Client: A tryptophan sits just before the two active-site cysteines of this Bacteroidota thioredoxin. How does the minibinder meet it?

The target sequence: MTQVTDSNYKEILSANAVCMFDFSATWCGPCKKLAPIVEEVAKEYEGRAFVGKVDVDDSPEFTDLVGVRNVPTVVFYKNGELQADRLIGASDKSALTAKLNALL

The starting binder: VNVYEKYSLRPLRPPIAEAETAREIIRVIRELIREFRRLMRDIARSSVSEEMKRILRRRLISSFRIKLNYLIQKLIEELNQ

A model of the two together, with the target as the first chain:
Amino acid sequence: MTQVTDSNYKEILSANAVCMFDFSATWCGPCKKLAPIVEEVAKEYEGRAFVGKVDVDDSPEFTDLVGVRNVPTVVFYKNGELQADRLIGASDKSALTAKLNALL
Amino acid sequence: VNVYEKYSLRPLRPPIAEAETAREIIRVIRELIREFRRLMRDIARSSVSEEMKRILRRRLISSFRIKLNYLIQKLIEELNQ
């Protein structure tokens, strides 16, 4: 699963019509539980949507730009535009895929 | 070594991941606030440009808010058990 950073997020947004970003931290227990679910979604949507992980400690500029204040938080972009709907806290796979399918 | 690392929150003592009791969580919150205040002062006193100071403060505030929100929520959950 691709690491999305302060240095590459602009290029990722410009290259991918639909993006899902998992904002997480290494010290966050619920983030560790969500990570394998996000990896499953990344594999399932390869070629249709970009799915990546943002470490909020390593990439505070993108984290601030998106307005993430809690981890884990999953956000969605379509055509470079941040979507209003986001998933804060624990999420299951069906919640993630429902959001992605609505944007495809 | 680099300016972004110099003015970033370091791993706290005790680490956020290891704080389980209410007392431990409160200790980490106090350490976080102490470190945040120190770094804000260090940025203000630094020789970097005013533009770099604004960038460093935004980065620090973003990191601080996420950690504080996590710790406060963890404390609430612990107190409700």

Consultant: Binder helices 1 and 3 both rest against that residue, target Trp27, and helix 3 also meets an acidic stretch from target Asp57 to Asp64. Every structure and outcome here is a prediction, with no measurement behind it. Each round changes the parent sequence, meaning the best binder so far, and is compared with it.

Client: The first round is Ala22 to Pro, in helix 2, where alanine has no lasting target contact. Is that favourable?

Consultant: It is predicted to be neutral, so alanine stays. Proline does not engage the target either.

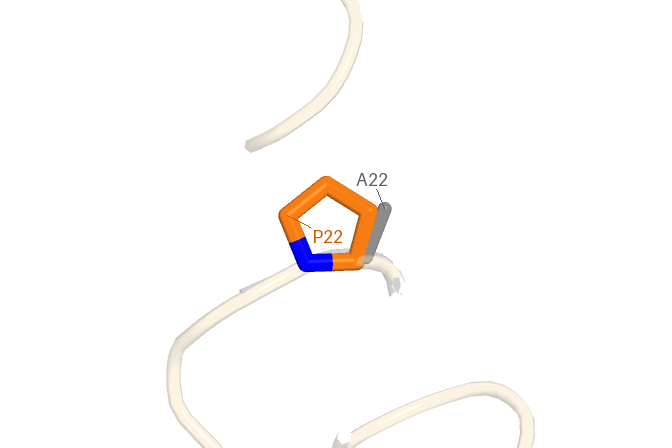
Ala22 to Pro, with the old side chain gray and the new orange; target residues, blue in close-ups, are too distant to appear. Dashes in these pictures mark polar contacts in a single prediction; the text follows the consensus of the predictions, so the two can differ.

Client: Next are Arg59 to Tyr and Arg65 to Met, in helix 3. Arg59 forms salt bridges with target Asp6 and Glu61 and touches Pro60; Arg65 lies against the like-charged target Arg69. The predicted effect?

Consultant: None, so neither is kept. Tyr59 covers target Pro60, Glu61 and Asp64, Met65 still meets target Arg69, and contacts around target Trp27 rearrange. Relief from repulsion may offset the lost salt bridges.

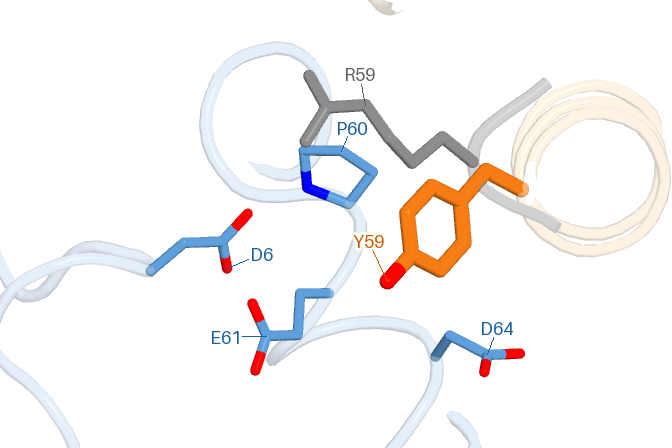
Arg59 to Tyr, beside target Asp6, Pro60, Glu61 and Asp64.

Client: Tyr70 to Asn removes a helix 3 ring that touches target Trp27 and Cys28 and hydrogen-bonds to the Gly29 backbone. Binding stays about equal: true or false?

Consultant: False; predicted binding is far worse. The asparagine touches target Trp27 and Asn70 and bonds to the Val71 backbone, while binder Ala17 leaves the tryptophan and binder Arg59 loses its salt bridges. A small amide probably cannot replace the broad aromatic surface.

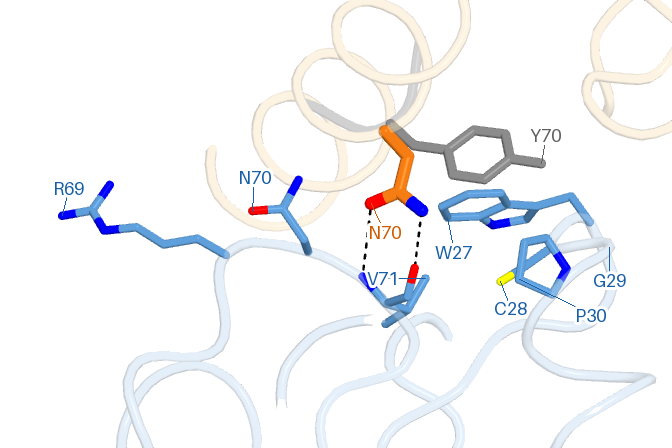
Tyr70 to Asn, with target Trp27, Cys28, Gly29, Asn70 and Val71.

Client: Ile66, in helix 3, sits among target Trp27, Val56, Val68, Arg69 and Val71. Is Ile66 to Tyr favourable?

Consultant: No, it is predicted to be strongly unfavourable. No reliable bound arrangement emerges, so new contacts are unknown. Tyrosine is plausibly too bulky for this mostly nonpolar pocket.

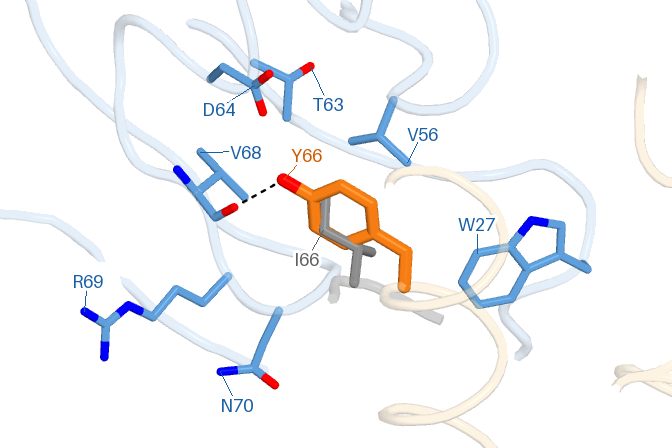
Ile66 to Tyr, near target Trp27, Val56, Val68 and Arg69.

Client: And Ile66 to Asp, in that same pocket?

Consultant: Decline, and a large predicted one. Again the binder cannot be placed with confidence. Burying a carboxylate among nonpolar groups is likely costly.

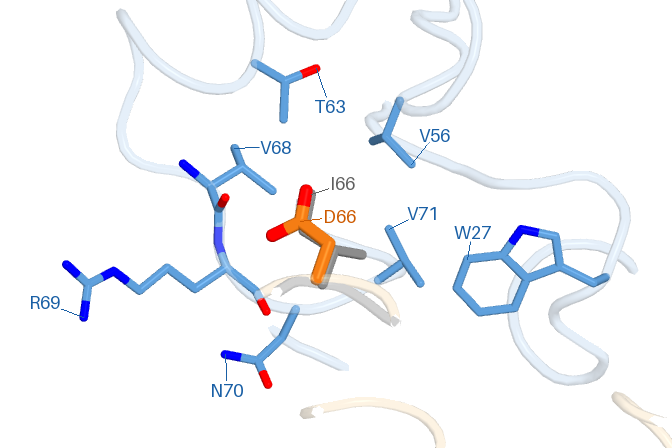
Ile66 to Asp, overlaid on the parent's pose, near target Trp27, Val56, Val68 and Val71.

Client: Ser62, in helix 3, only grazes target Pro60, Thr63 and Asp64. Ser62 to Thr binds about like the parent sequence: true or false?

Consultant: False; it is predicted to bind better and becomes the parent sequence. Thr62 settles against those same residues, and binder Arg58 now lies snugly on target Asp64. The added methyl probably fills a small gap.

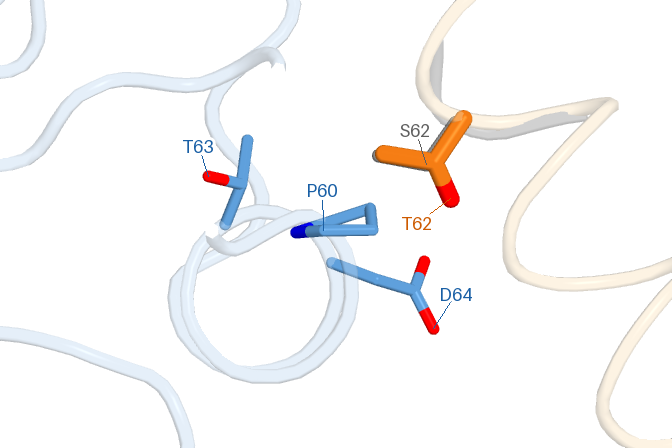
Ser62 to Thr, with target Pro60, Thr63 and Asp64.

Client: Arg59 to Leu replaces the partner of target Asp6 and Glu61. Is it favourable?

Consultant: Neutral in the prediction, so it is not adopted. Leucine lies across target Pro60, Glu61 and Asp64. Binder Tyr4 gains a hydrogen bond to target Glu61, and binder Thr62 trades contact with target Pro60 and Thr63 for one to Asp64. The salt bridges seem replaceable.

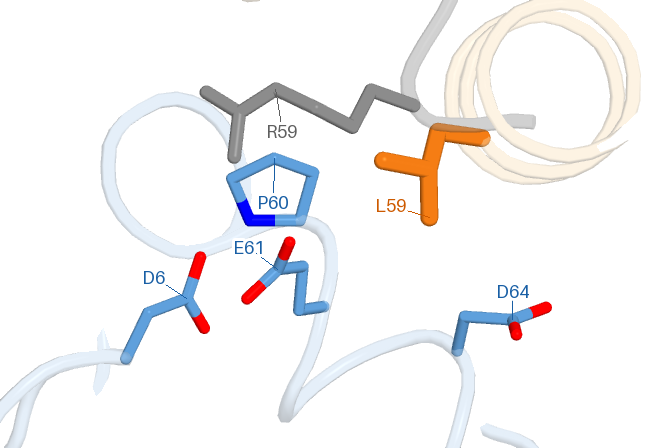
Arg59 to Leu, with target Asp6, Pro60, Glu61 and Asp64.

Client: Ala22 to Pro comes up again, still off the interface but now alongside Thr62. The consequence?

Consultant: None is predicted. Proline again finds no steady partner, and the parent sequence stands.

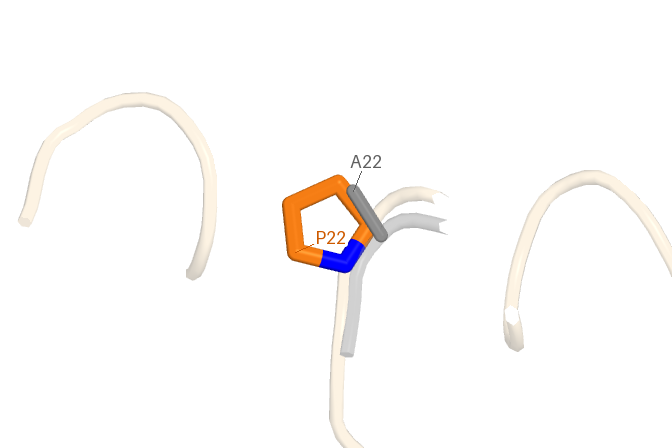
Ala22 to Pro, with no target residue near enough to draw.

Client: Thr62 to Arg alters the residue resting on target Pro60, Thr63 and Asp64. Binding is about equal: true or false?

Consultant: False; computed binding is far worse. Arginine keeps those contacts, bonds to the backbone of target Pro60 and pairs with Asp64, but binder Arg59 loses its hold on target Asp6 and Glu61. The long, charged newcomer may displace its neighbour.

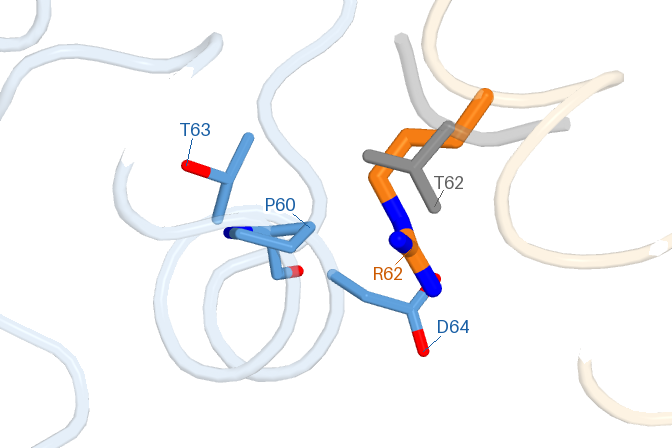
Thr62 to Arg, with target Pro60, Thr63 and Asp64.

Client: Arg58, in helix 3, lies against target Asp64 in a salt bridge. Is Arg58 to Gln favourable?

Consultant: No, predicted binding weakens. Glutamine still touches that aspartate and hydrogen-bonds to it, but a neutral amide is probably a poorer partner.

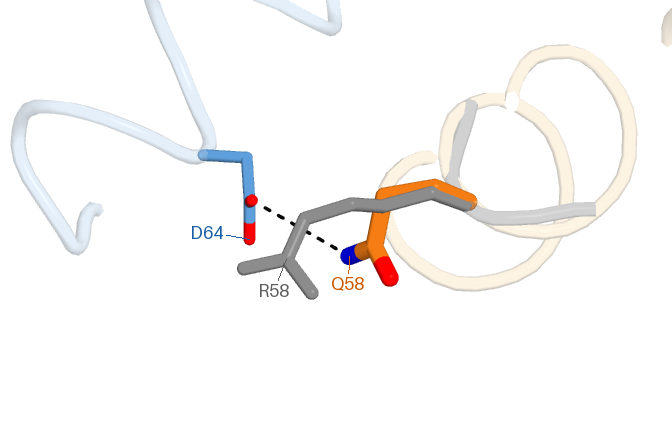
Arg58 to Gln, beside target Asp64.

Client: Arg58 to Pro comes with Arg65 to Lys; the arginines face target Asp64 and Arg69 respectively. One word?

Consultant: Decline, as modelled. Pro58 hardly reaches the aspartate, and Lys65 retains the like-charge contact. Binder Arg59 loses target Asp6, while binder Thr62 leaves target Pro60 and bonds to Asp64. Lost salt bridges and proline's strain on a helix are plausible causes, though neither change is isolated.

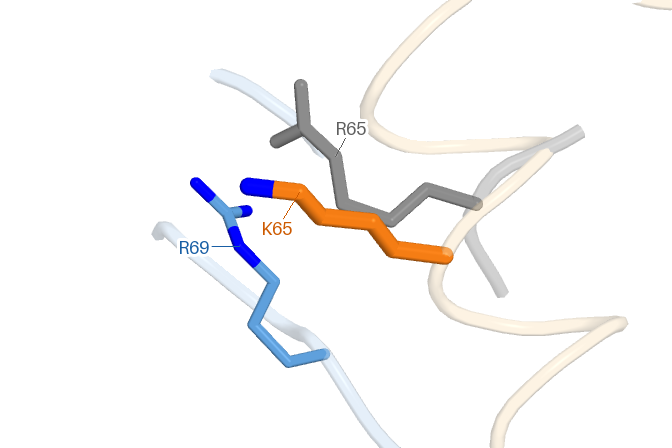
Arg65 to Lys, beside target Arg69.

Client: Now Pro15 to Ala with Arg59 to Leu. Pro15, in helix 1, has no stable target contact; Arg59 meets target Asp6, Pro60 and Glu61. Binding is about equal: true or false?

Consultant: False; predicted binding is better, and both changes enter the parent sequence. Leu59, Tyr4 and Thr62 in the binder behave as with the leucine alone, and binder Tyr70 loses its bond to target Gly29. Ala15 stays off the target, yet binder Arg10 now bonds to the backbone of target Asp57 and forms a salt bridge with Asp58. Since leucine alone is neutral, removing the proline appears to help in this pairing, perhaps by letting helix 1 settle differently.

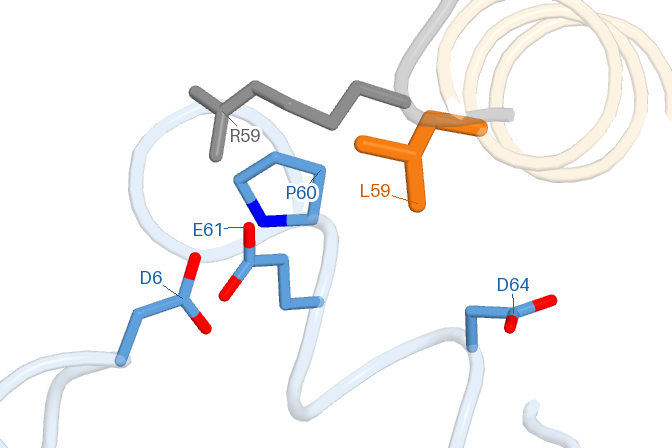
Arg59 to Leu, near target Asp6, Pro60, Glu61 and Asp64.

Client: Is Tyr4 to Phe favourable? This loop tyrosine hydrogen-bonds to target Glu61.

Consultant: Neither favourable nor harmful, by prediction, so tyrosine stays. Phenylalanine merely brushes the glutamate, suggesting that the bond adds little.

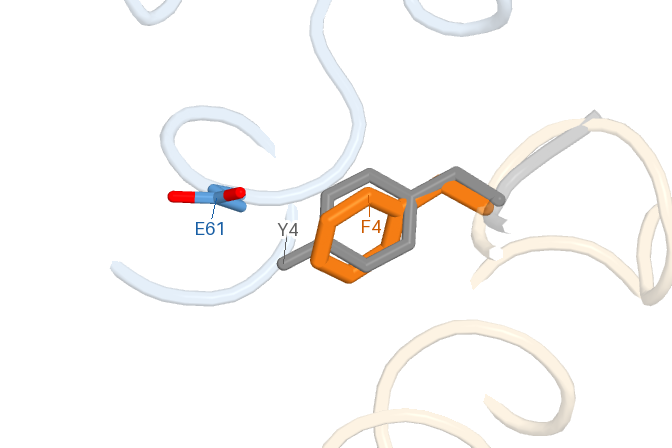
Tyr4 to Phe, beside target Glu61.

Client: Take Thr62 to Val with Ile66 to Phe. Threonine bonds to target Asp64, and isoleucine occupies the pocket beside target Trp27. One word?

Consultant: Decline, predicted to be steep. Val62 loses steady contact, while Phe66 keeps the pocket contacts and adds target Thr63 and Asn70. Elsewhere, binder Tyr4 loses its hydrogen bond and binder Arg58 its close packing, though other polar contacts form. The ring may wedge the surfaces apart, but valine could share the blame.

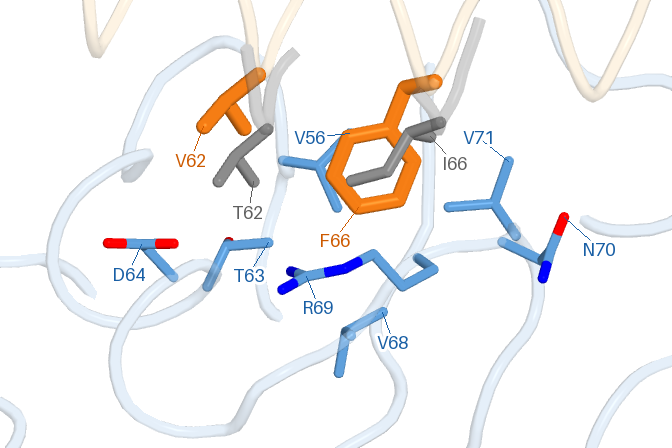
Ile66 to Phe and Thr62 to Val, near target Val56, Thr63, Asp64, Val68 and Val71.

Client: Arg58 to Lys comes with Lys67 to Arg, both in helix 3. Arg58 pairs with target Asp64; Lys67 pairs with target Asp57 and touches Trp27. Binding is about equal: true or false?

Consultant: False; the variant is expected to bind worse. Both new residues keep the same partners, so the contacts do not explain it.

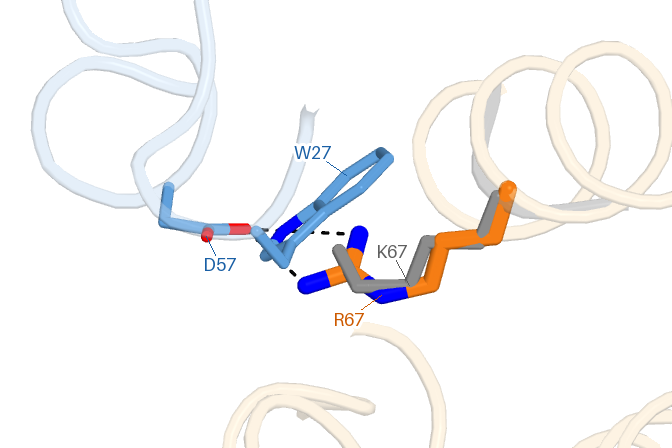
Lys67 to Arg, with target Trp27 and Asp57.

Client: Is Ile66 to Trp with Lys67 to Ala favourable? These replace the pocket residue and the salt bridge to target Asp57.

Consultant: No, predicted binding is far worse, with no trustworthy placement of the binder. An oversized ring would fit the other aromatic results here, although losing lysine may also matter.

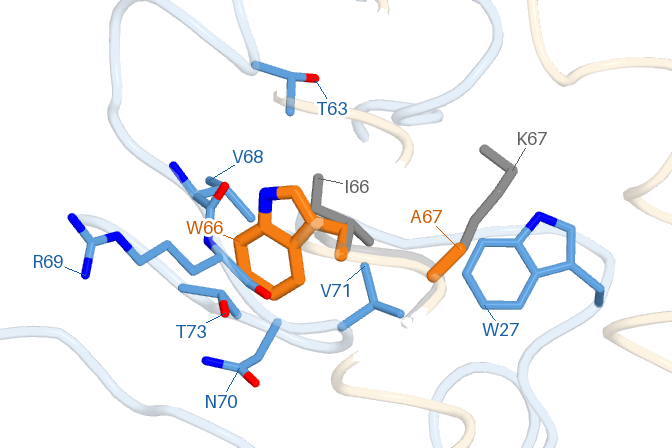
Ile66 to Trp and Lys67 to Ala, overlaid on the parent's pose, near target Trp27, Val68, Arg69 and Val71.

Client: Arg10 to Glu reverses the helix 1 charge that meets target Asp58 and the Asp57 backbone. One word?

Consultant: Decline, in the prediction. Glutamate holds no steady contact, probably because those aspartates repel it.

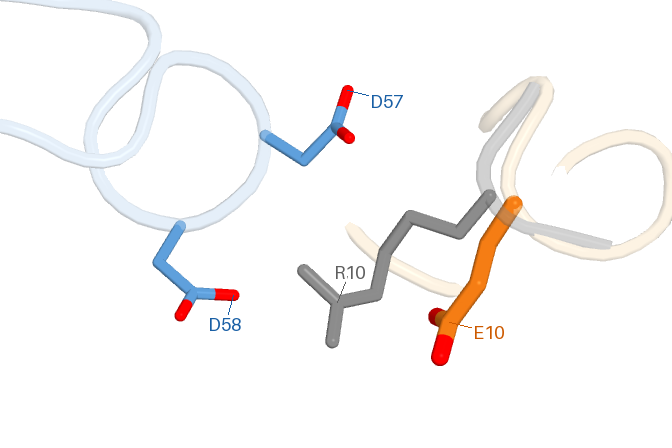
Arg10 to Glu, with target Asp57 and Asp58.

Client: Ala17, in helix 1, rests on target Trp27. Ala17 to Val binds about like the parent sequence: true or false?

Consultant: False; modelled binding is worse. Valine still touches the tryptophan, and binder Arg13 gains a salt bridge to target Asp57, so the contacts offer no clear cause. A branched side chain may suit this helical spot less well.

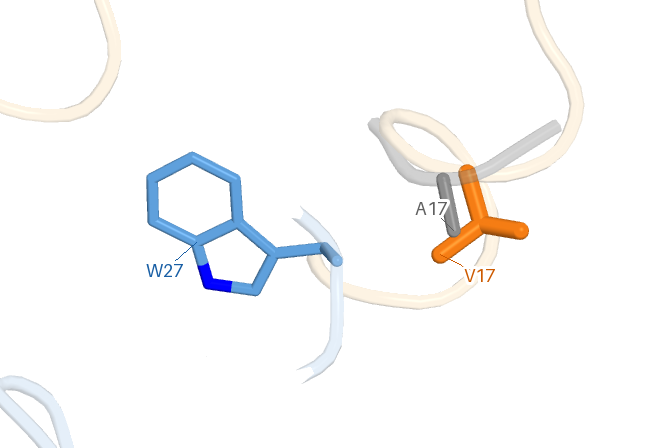
Ala17 to Val, beside target Trp27.

Client: Which design is best overall?

Consultant: The one carrying Pro15 to Ala, Arg59 to Leu and Ser62 to Thr. It is predicted to bind far better than the start, with a confidently modelled interface.

Its sequence: VNVYEKYSLRPLRPAIAEAETAREIIRVIRELIREFRRLMRDIARSSVSEEMKRILRRLLITSFRIKLNYLIQKLIEELNQ

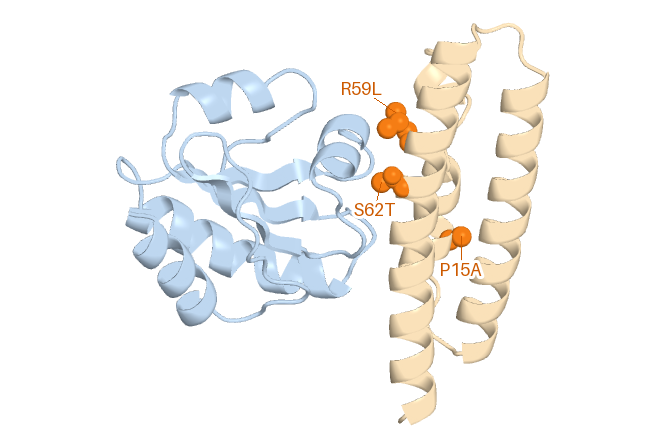
The final complex, with the target pale blue, the binder pale orange and side chains that differ from the start as orange spheres.

Client: What does this target want from a binder?

Consultant: The predictions favour a close fit around target Trp27, with binder Ile66 in the neighbouring pocket, the ring of Tyr70 alongside and a small Ala17. They favour positive partners for the acidic stretch: binder Arg10 for target Asp58, Arg58 for target Asp64, and probably Lys67, never changed alone, for target Asp57. Compact threonine suits binder position 62, and leucine at 59 does well when paired with alanine at 15.

They disfavour aromatic bulk or negative charge at binder position 66, asparagine at 70, arginine at 62, valine at 17, an acid at 10 and giving up arginine at 58. Fit appears to matter more than simply adding contacts.